User: The target is formylmethanofuran dehydrogenase subunit D.

Target sequence: MTLNAILITGRTINQGATIENKTSSDYQEATAYCELNPKDIGILGISPGSRVLVKTDHGDVVVKLKENIGNPDGMAFIPMGPWANAVVDPDTKGCGMPGFKGIPARIEPTDKKVLLMKELIARYK

Starting nanobody binder, numbered sequentially along the chain: QVQLQESGGGLVQPGGSLRLSCIASGRTSIIDLMGWFRQVPGKERTFVSGIILELDRTYYVNSVKGRFTISRDRAKNTVYLQMNSLKPEDTAVYYCAAKNFGSSEVYWGQGTQVTVSS

Structure prediction before any mutation:
């Protein structure tokens, strides 16, 4: 199943705690995920913690799926960072500038791995 | 740390309108999202509408699109839900909700009753 959503990126409190070691597994867990609410996860037919491929007009990335009951229907959220950068406009980086409204995204289950930061950097150099 | 106070609920006839208000107080600088959920007795609380405060990006459940409009007043830390063309199935307790990005913790108001009945 494929989900259409509007992708939003932003900073989180948890990633601030790990930013000094961006190559750590803690930083990856704090930033390499896509949040969806339970209803939208149900459309995908998979469990939280599964891997998803997120595609936009700017690229694609594999991240882990997280559930967040408080998020709106149709919102996909990936924390600002290396994985989100793979799918946002490089000029704006998905920031909260005036006029930014989110990015159309397609989301589907995948067996592909979540790339490590060094693998992401090599891919998009 | 964040307190939410709803108002504006009431009894209306089908086709009528109501405007709900939600005032946020406390540490409001951490709030990224505000919105509305609703609950019918015996059922779980479900999403109605939300707004990302920095972007004014709005979200709606399909059943309310074109009838409900969410908006905000930045100076008053207030979010509104304008509910037009109300139907009996819109009858519920409406809860204001607020959260920051990536957090599983949701701040809830106490709820306001909306009843649509002839």
């Amino acid at each position: 199943m494929t989900l259409n959503a509007i992708l939003i990126t932003g900073r989180t409190i948890n990633q601030g705690a790990t930013i000094e070691n961006k190559t750590s597994s803690d930083y990856q867990e704090a930033t390499a995920y896509c949040e969806l609410n339970p209803k939208d996860i149900g459309i995908l037919g998979i469990s939280p913690g599964s891997r998803v491929l997120v595609k936009t007009d700017h690229g694609d990335v594999v991240v882990k799926l997280k559930e967040n009951i408080g998020n709106p229907d149709g919102m996909a959220f990936i924390p600002m960072g290396p994985w989100a950068n793979a799918v946002v406009d490089p000029d704006t980086k998905g920031c909260g500038m005036p006029g930014f409204k989110g990015i159309p995204a397609r989301i589907e289950p995948t067996d592909k791995k979540v790339l490590l930061m060094k693998e992401l950097i090599a891919r998009y150099k | 740390q964040v307190q939410l106070q709803e108002s504006g609920g009431g009894l209306v006839q089908p086709g009528g309108s109501l405007r709900l208000s939600c005032i946020a107080s406390g540490r409001t600088s951490i709030i990224d999202l505000m919105g509305w959920f609703r609950q019918v007795p015996g059922k779980e609380r479900t999403f109605v509408s939300g707004i990302i405060l920095e972007l004014d990006r709005t979200y709606y459940v399909n059943s309310v699109k074109g009838r409900f409009t969410i908006s905000r007043d930045r100076a008053k830390n207030t979010v509104y839900l304008q509910m037009n063309s109300l139907k009996p199935e819109d009858t519920a307790v409406y809860y204001c909700a607020a959260k920051n990005f990536g957090s599983s913790e949701v701040y809830w108001g106490q709820g306001t009753q909306v009843t649509v009945s002839s």

Reply: Every structure and outcome here is predicted, and none comes from a measurement.

User: If the binder carries Arg57Leu, what do you anticipate for binding?

Reply: A predicted improvement. In the binder's CDR2, Arg57 lies against target Ile6 and Lys101 and hydrogen-bonds to the lysine's backbone. Leucine keeps only the packing against Lys101, so the benefit may come from removing a positive charge beside another. This mutant becomes the best design so far.

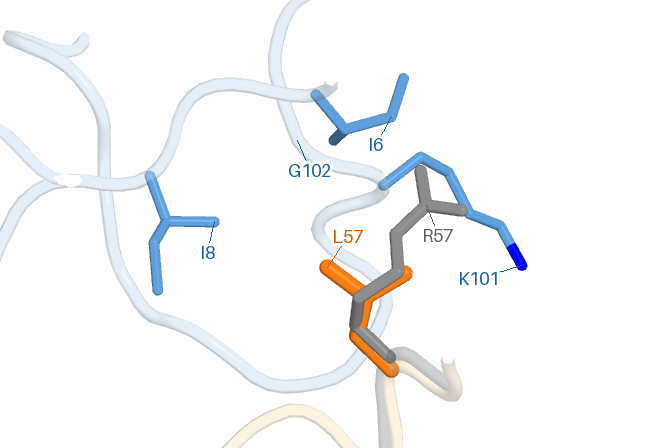
Arg57Leu is shown with the old side chain gray, the new one orange, and target Ile6, Ile8 and Lys101 blue. In every panel, a dashed line is a polar contact in that particular model; the discussion ignores those that don't recur across predictions.

User: Is Phe101Asp predicted to strengthen or weaken binding?

Reply: It is predicted to weaken it greatly. Phe101, in the binder's CDR3, rests on target Ile8 and Phe77, whereas the aspartate mutant cannot be placed reliably on the target. A short, charged side chain probably suits this hydrophobic patch poorly. Phenylalanine stays.

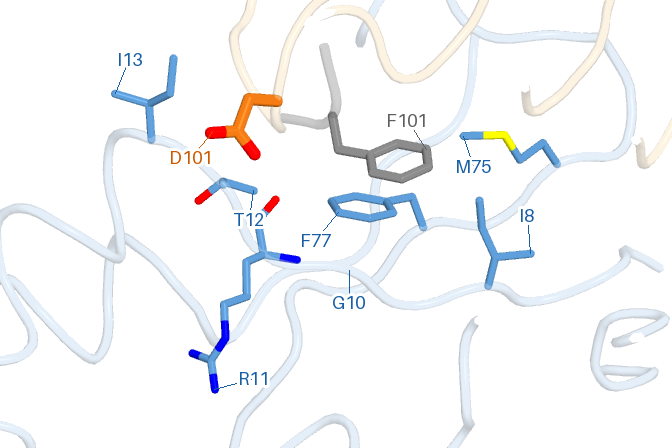
Phe101Asp is laid onto the earlier design's pose, beside target Ile8, Met75 and Phe77.

User: If Leu57Phe/Tyr59Ser is the only difference from the best design so far, does binding stay the same?

Reply: No, predicted binding falls sharply, and the pair is dropped. In CDR2, Leu57 touches target Lys101, while Tyr59 covers target Ile6, Pro72, Gly74 and Met75. The mutant has no dependable binding mode. Serine may be too small and polar for that surface, though either change could be responsible.

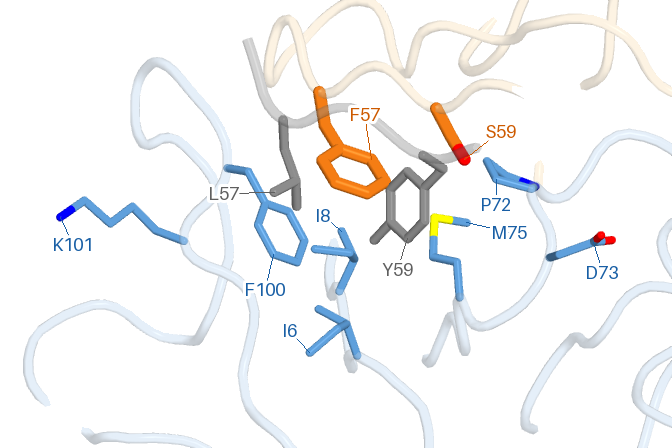
Leu57Phe/Tyr59Ser appears with target Ile6, Pro72, Met75 and Lys101.

User: Can you tell me whether Phe101Glu improves or worsens binding?

Reply: It worsens predicted binding severely and is not kept. The ring that meets target Ile8 and Phe77 is gone, and no convincing complex emerges. Glutamate reaches farther than aspartate, so extra length apparently cannot make up for putting a charge on nonpolar surface.

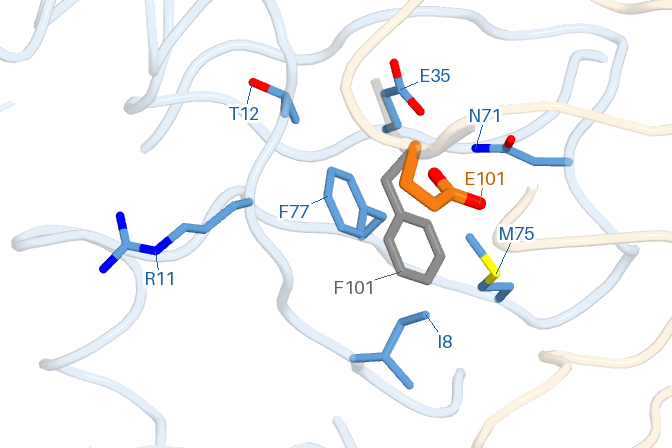
Phe101Glu is overlaid on the earlier design's pose, near target Ile8, Met75 and Phe77.

User: Could Tyr59Asn boost the binder's affinity?

Reply: No, it is expected to reduce it greatly, so tyrosine remains. With asparagine replacing the ring that spans target Ile6, Pro72, Gly74 and Met75, the binder's placement becomes uncertain. This single change suggests that binder position 59 needs nonpolar bulk.

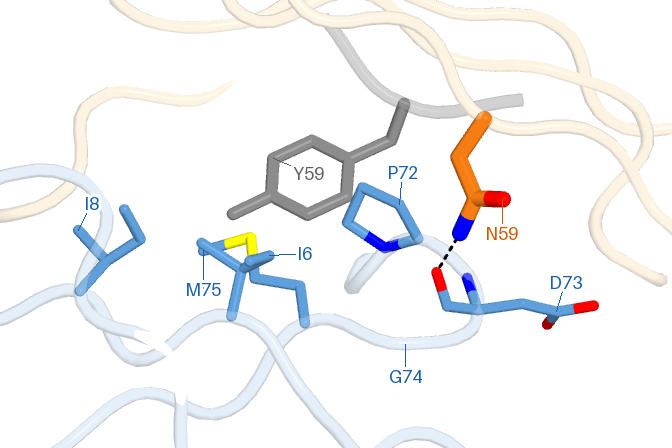
Tyr59Asn is shown among target Ile6, Pro72, Gly74 and Met75.

User: Does the Lys99Arg/Ser103Glu mutant enhance binding?

Reply: Yes, it enhances predicted binding and becomes the best design so far. In CDR3, Lys99 touches target Gly70 and hydrogen-bonds to target Asn71. Arginine keeps that bond, packs against and hydrogen-bonds to target Asn68, and forms a salt bridge with target Glu35.

Binder Ser103 has a backbone hydrogen bond to target Asn68, whereas Glu103 only grazes that residue and target Ile13. Binder Ser104 now makes the backbone bond, and binder Ile52 and Val106 gain contact with target Met75 and Gly70, respectively. Arginine's broad, charged tip plausibly helps, but neither change is seen alone.

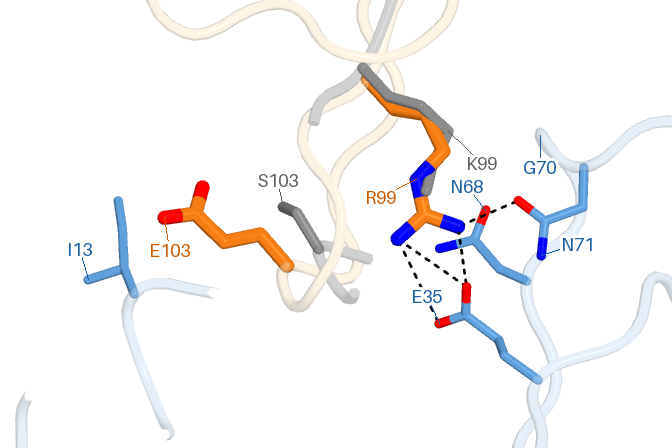
Lys99Arg/Ser103Glu appears with target Ile13, Glu35, Asn68 and Asn71.

User: What outcome would you anticipate from Ile52Val/Gly102Trp?

Reply: Essentially no change in predicted binding, so the pair is not adopted. In CDR2, valine keeps isoleucine's contact with target Ile8 but loses target Met75. In CDR3, Gly102's backbone hydrogen bond to target Asn14 gives way to tryptophan lying against target Thr12, Asn14 and Gln15. Binder Asp32 and Glu54 gain contacts on the target's Gly99–Phe100 stretch, while binder Leu57 leaves target Lys101. Gains and losses may cancel.

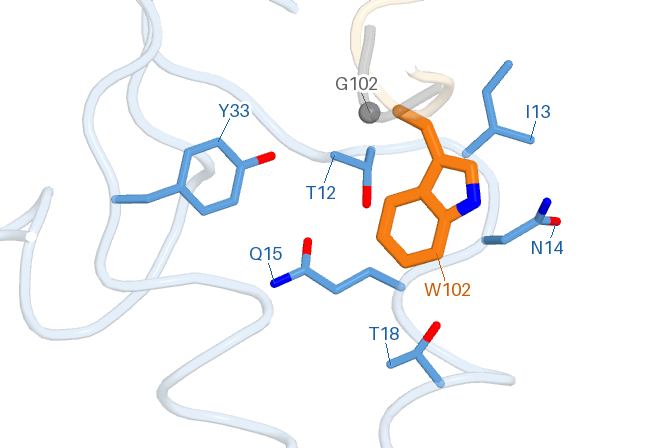
Gly102Trp is shown beside target Thr12, Asn14 and Gln15.

User: Is Leu33Phe/Leu55Ile predicted to strengthen or weaken binding?

Reply: It is predicted to weaken it, and is set aside. Position 33 in CDR1 still meets target Pro72, and position 55 in CDR2 still meets target Phe100. Binder Glu54 and Glu103 gain packing, but binder Ile52 loses target Ile8 and Met75, and binder Leu57 loses target Lys101. The altered shapes may nudge CDR2 out of place.

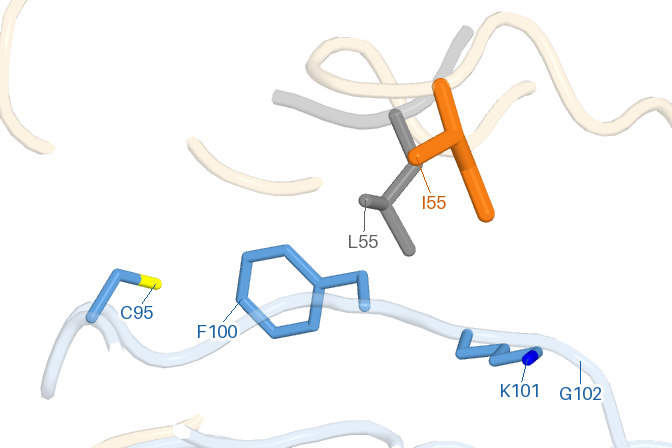
Leu55Ile appears near target Cys95, Phe100 and Lys101.

User: With Gly102Leu/Glu103Thr as the only difference, would binding remain the same?

Reply: No, it is predicted to decrease, so neither change is kept. Leucine touches target Thr12 in place of glycine's backbone bond to target Asn14, and threonine, like glutamate, only brushes target Asn68. Binder Leu55 takes over target Lys101 from Leu57, and binder Ile52 loses target Met75. The new packing may not repay these losses.

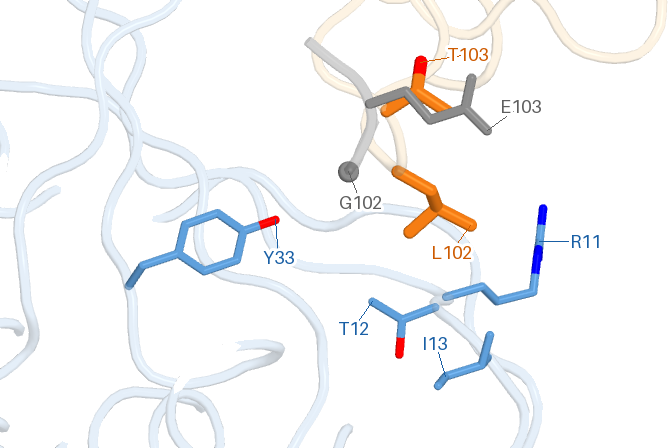
Gly102Leu/Glu103Thr is shown with target Thr12, Ile13 and Tyr33.

User: Does Arg99Phe/Ser104Arg improve or worsen binding?

Reply: It worsens predicted binding greatly and is discarded. Binder Arg99 engages target Glu35, Asn68 and Asn71, and binder Ser104 has a backbone bond to that same Asn68. The mutant finds no reliable placement. Phenylalanine cannot reproduce arginine's polar bonds, a likely cause, although the larger residue at 104 may contribute.

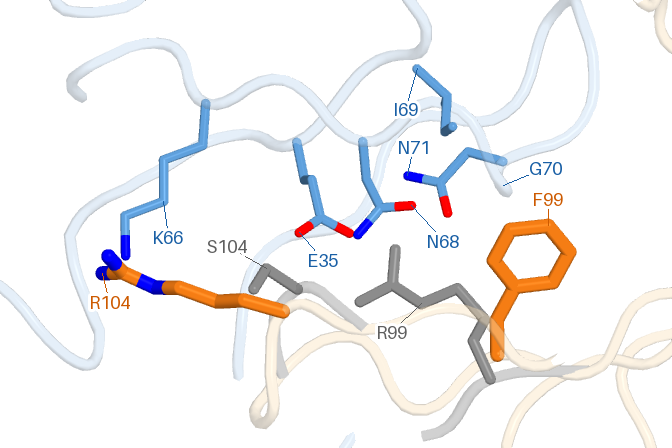
Arg99Phe/Ser104Arg is laid onto the earlier design's pose, near target Glu35, Asn68 and Asn71.

User: Could Ile52Gln/Arg99Leu boost affinity?

Reply: No, computed affinity drops steeply, and the pair is left behind. The binder sits differently: position 52 trades target Ile8 and Met75 for a hydrogen bond to target Tyr27, and position 99 trades its network around target Glu35 for contact with target Tyr124. Reversing the polarity of both positions probably spoils the match to the original site.

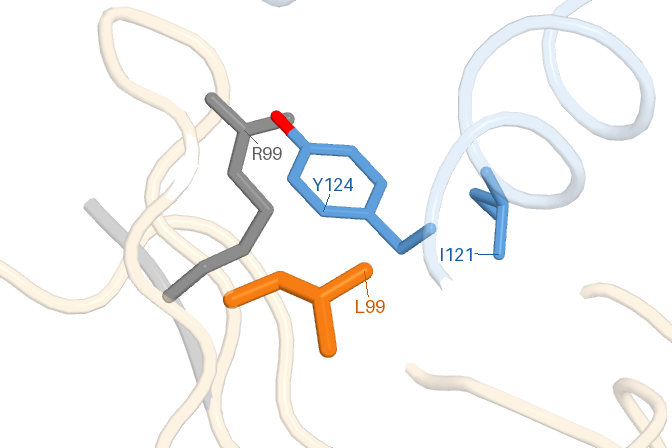
Arg99Leu is shown near target Ile121 and Tyr124, with the old binder laid onto the new pose.

User: What would you expect from Gly102Ala alone?

Reply: A decline in predicted binding, so glycine stays. Alanine touches target Thr12 and Ile13, and binder Glu103 also settles against that isoleucine, but the backbone bond to target Asn14 disappears. A methyl group may offer too little in exchange, whereas tryptophan's broad surface may have compensated.

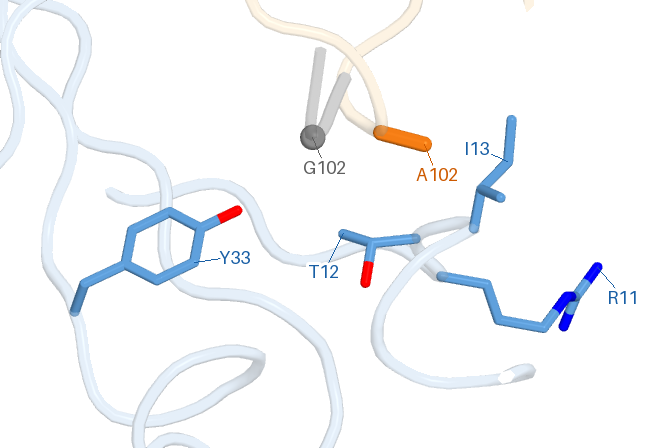
Gly102Ala appears beside target Arg11, Thr12 and Ile13.

User: Is Phe101Arg/Ser104Thr expected to strengthen or weaken binding?

Reply: It is expected to weaken it substantially and is not retained. In the best design so far, Phe101 lies on target Ile8, Met75 and Phe77, and Ser104 has its backbone bond to target Asn68. The mutant yields no trustworthy complex. Charge at binder position 101 again seems the likely problem, though threonine's part is not separated.

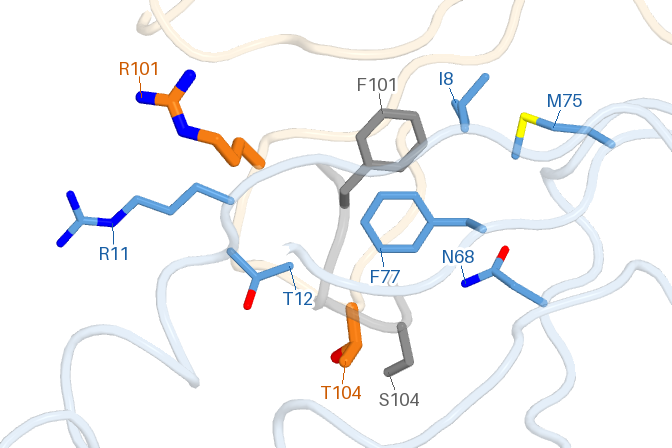
Phe101Arg/Ser104Thr is overlaid on the earlier design's pose, with target Ile8, Asn68, Met75 and Phe77.

User: If Leu33Phe is the only difference, does binding hold steady?

Reply: No, predicted binding decreases, and leucine stays. Either residue touches target Pro72, and binder Phe37 gains target Ile69. However, binder Ile52 loses target Met75, binder Leu57 loses target Lys101, and binder Arg99 loses its hydrogen bond to target Asn68. The ring seems to displace its neighbours, which could also explain the Leu33Phe/Leu55Ile result.

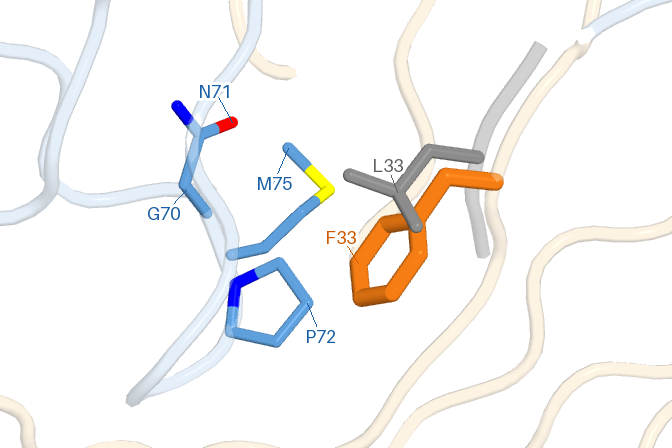
Leu33Phe is shown with target Gly70, Asn71, Pro72 and Met75.

User: Can you say whether Ile52Leu/Phe101Gly improves or worsens binding?

Reply: It makes predicted binding far worse and is rejected. Binder Ile52 and Phe101 share target Ile8 and Met75, with the ring also reaching target Phe77. No clear binding mode survives. Glycine presumably leaves this patch uncovered, while leucine's own effect is unknown.

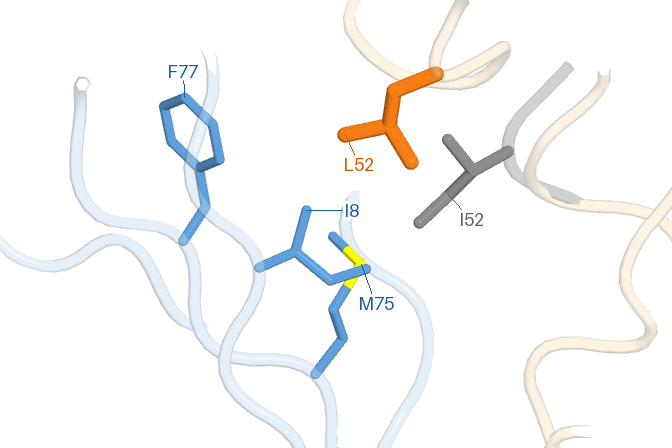
Ile52Leu appears beside target Ile8, Met75 and Phe77.

User: Could Leu57Met/Tyr59Gly raise affinity?

Reply: No, modelled affinity falls greatly, so neither change carries forward. Binder Leu57 meets target Lys101 and binder Tyr59 covers target Pro72, Gly74 and Met75, but the mutant cannot be positioned with confidence. Losing bulk at 59 is the likelier cause, given Tyr59Asn.

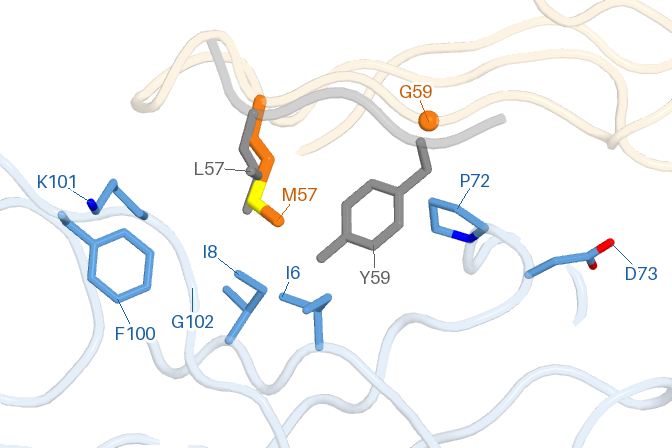
Leu57Met/Tyr59Gly is shown near target Ile6, Pro72 and Lys101.

User: Does Leu57Lys enhance binding?

Reply: No, it reduces predicted binding, and leucine is retained. Both side chains lie against target Lys101, so the contacts do not explain the difference. Charge repulsion is a reasonable inference, since arginine also fares worse than leucine here.

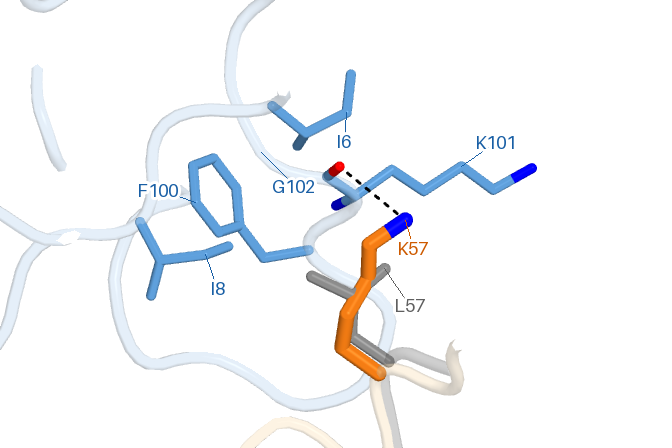
Leu57Lys appears with target Ile8, Phe100 and Lys101.

User: What do you anticipate from Leu55Ile/Tyr59Ile?

Reply: A predicted improvement, and both changes are kept. Binder position 55 moves from target Phe100 to Met97. Binder Ile59 holds target Pro72 and Met75 while giving up Gly74, suggesting that a hydrophobic side chain suffices without a ring. The contacts do not clearly explain the gain, and neither change can be credited alone.

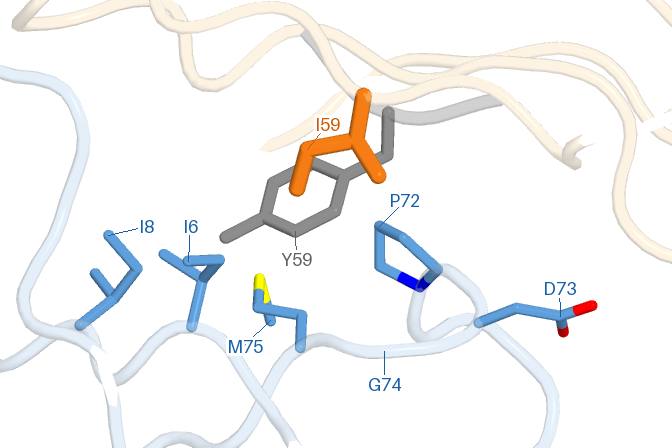
Tyr59Ile is shown beside target Pro72, Gly74 and Met75.

User: Which design is best overall?

Reply: The one carrying Leu55Ile/Arg57Leu/Tyr59Ile/Lys99Arg/Ser103Glu. It is predicted to bind far better than the starting nanobody, with a confidently modelled interface.

Final sequence: QVQLQESGGGLVQPGGSLRLSCIASGRTSIIDLMGWFRQVPGKERTFVSGIILEIDLTIYVNSVKGRFTISRDRAKNTVYLQMNSLKPEDTAVYYCAARNFGESEVYWGQGTQVTVSS

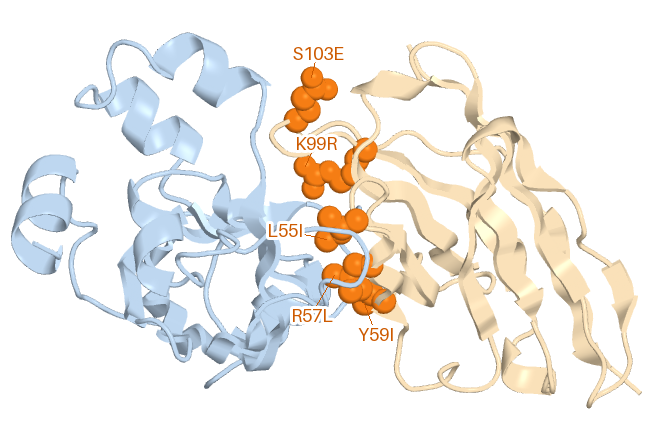
The final complex has the target pale blue, the binder pale orange, and side chains that differ from the start as orange spheres.

User: What does this target want from a binder?

Reply: The predictions favor hydrophobic cover over target Ile8, Pro72, Met75 and Phe77, supplied by binder Phe101, Ile52 and a substantial nonpolar side chain at 59. Beside target Lys101, they favor leucine at binder position 57, with binder Ile55 reaching target Met97.

The favored polar anchor is binder Arg99, bonded to target Glu35, Asn68 and Asn71. Binder residues 102 to 104 add backbone hydrogen bonds to target Asn14 and Asn68, while framework Phe37, Phe47 and Trp108 rest along the target loop from Ile69 to Asp73.

In the binder, the predictions argue against charge at 101, positive charge at 57, small or strongly polar residues at 59, phenylalanine at 33 and alanine at 102. Paired changes also caution against glycine at 101, leucine at 102 and hydrophobic replacements for Arg99.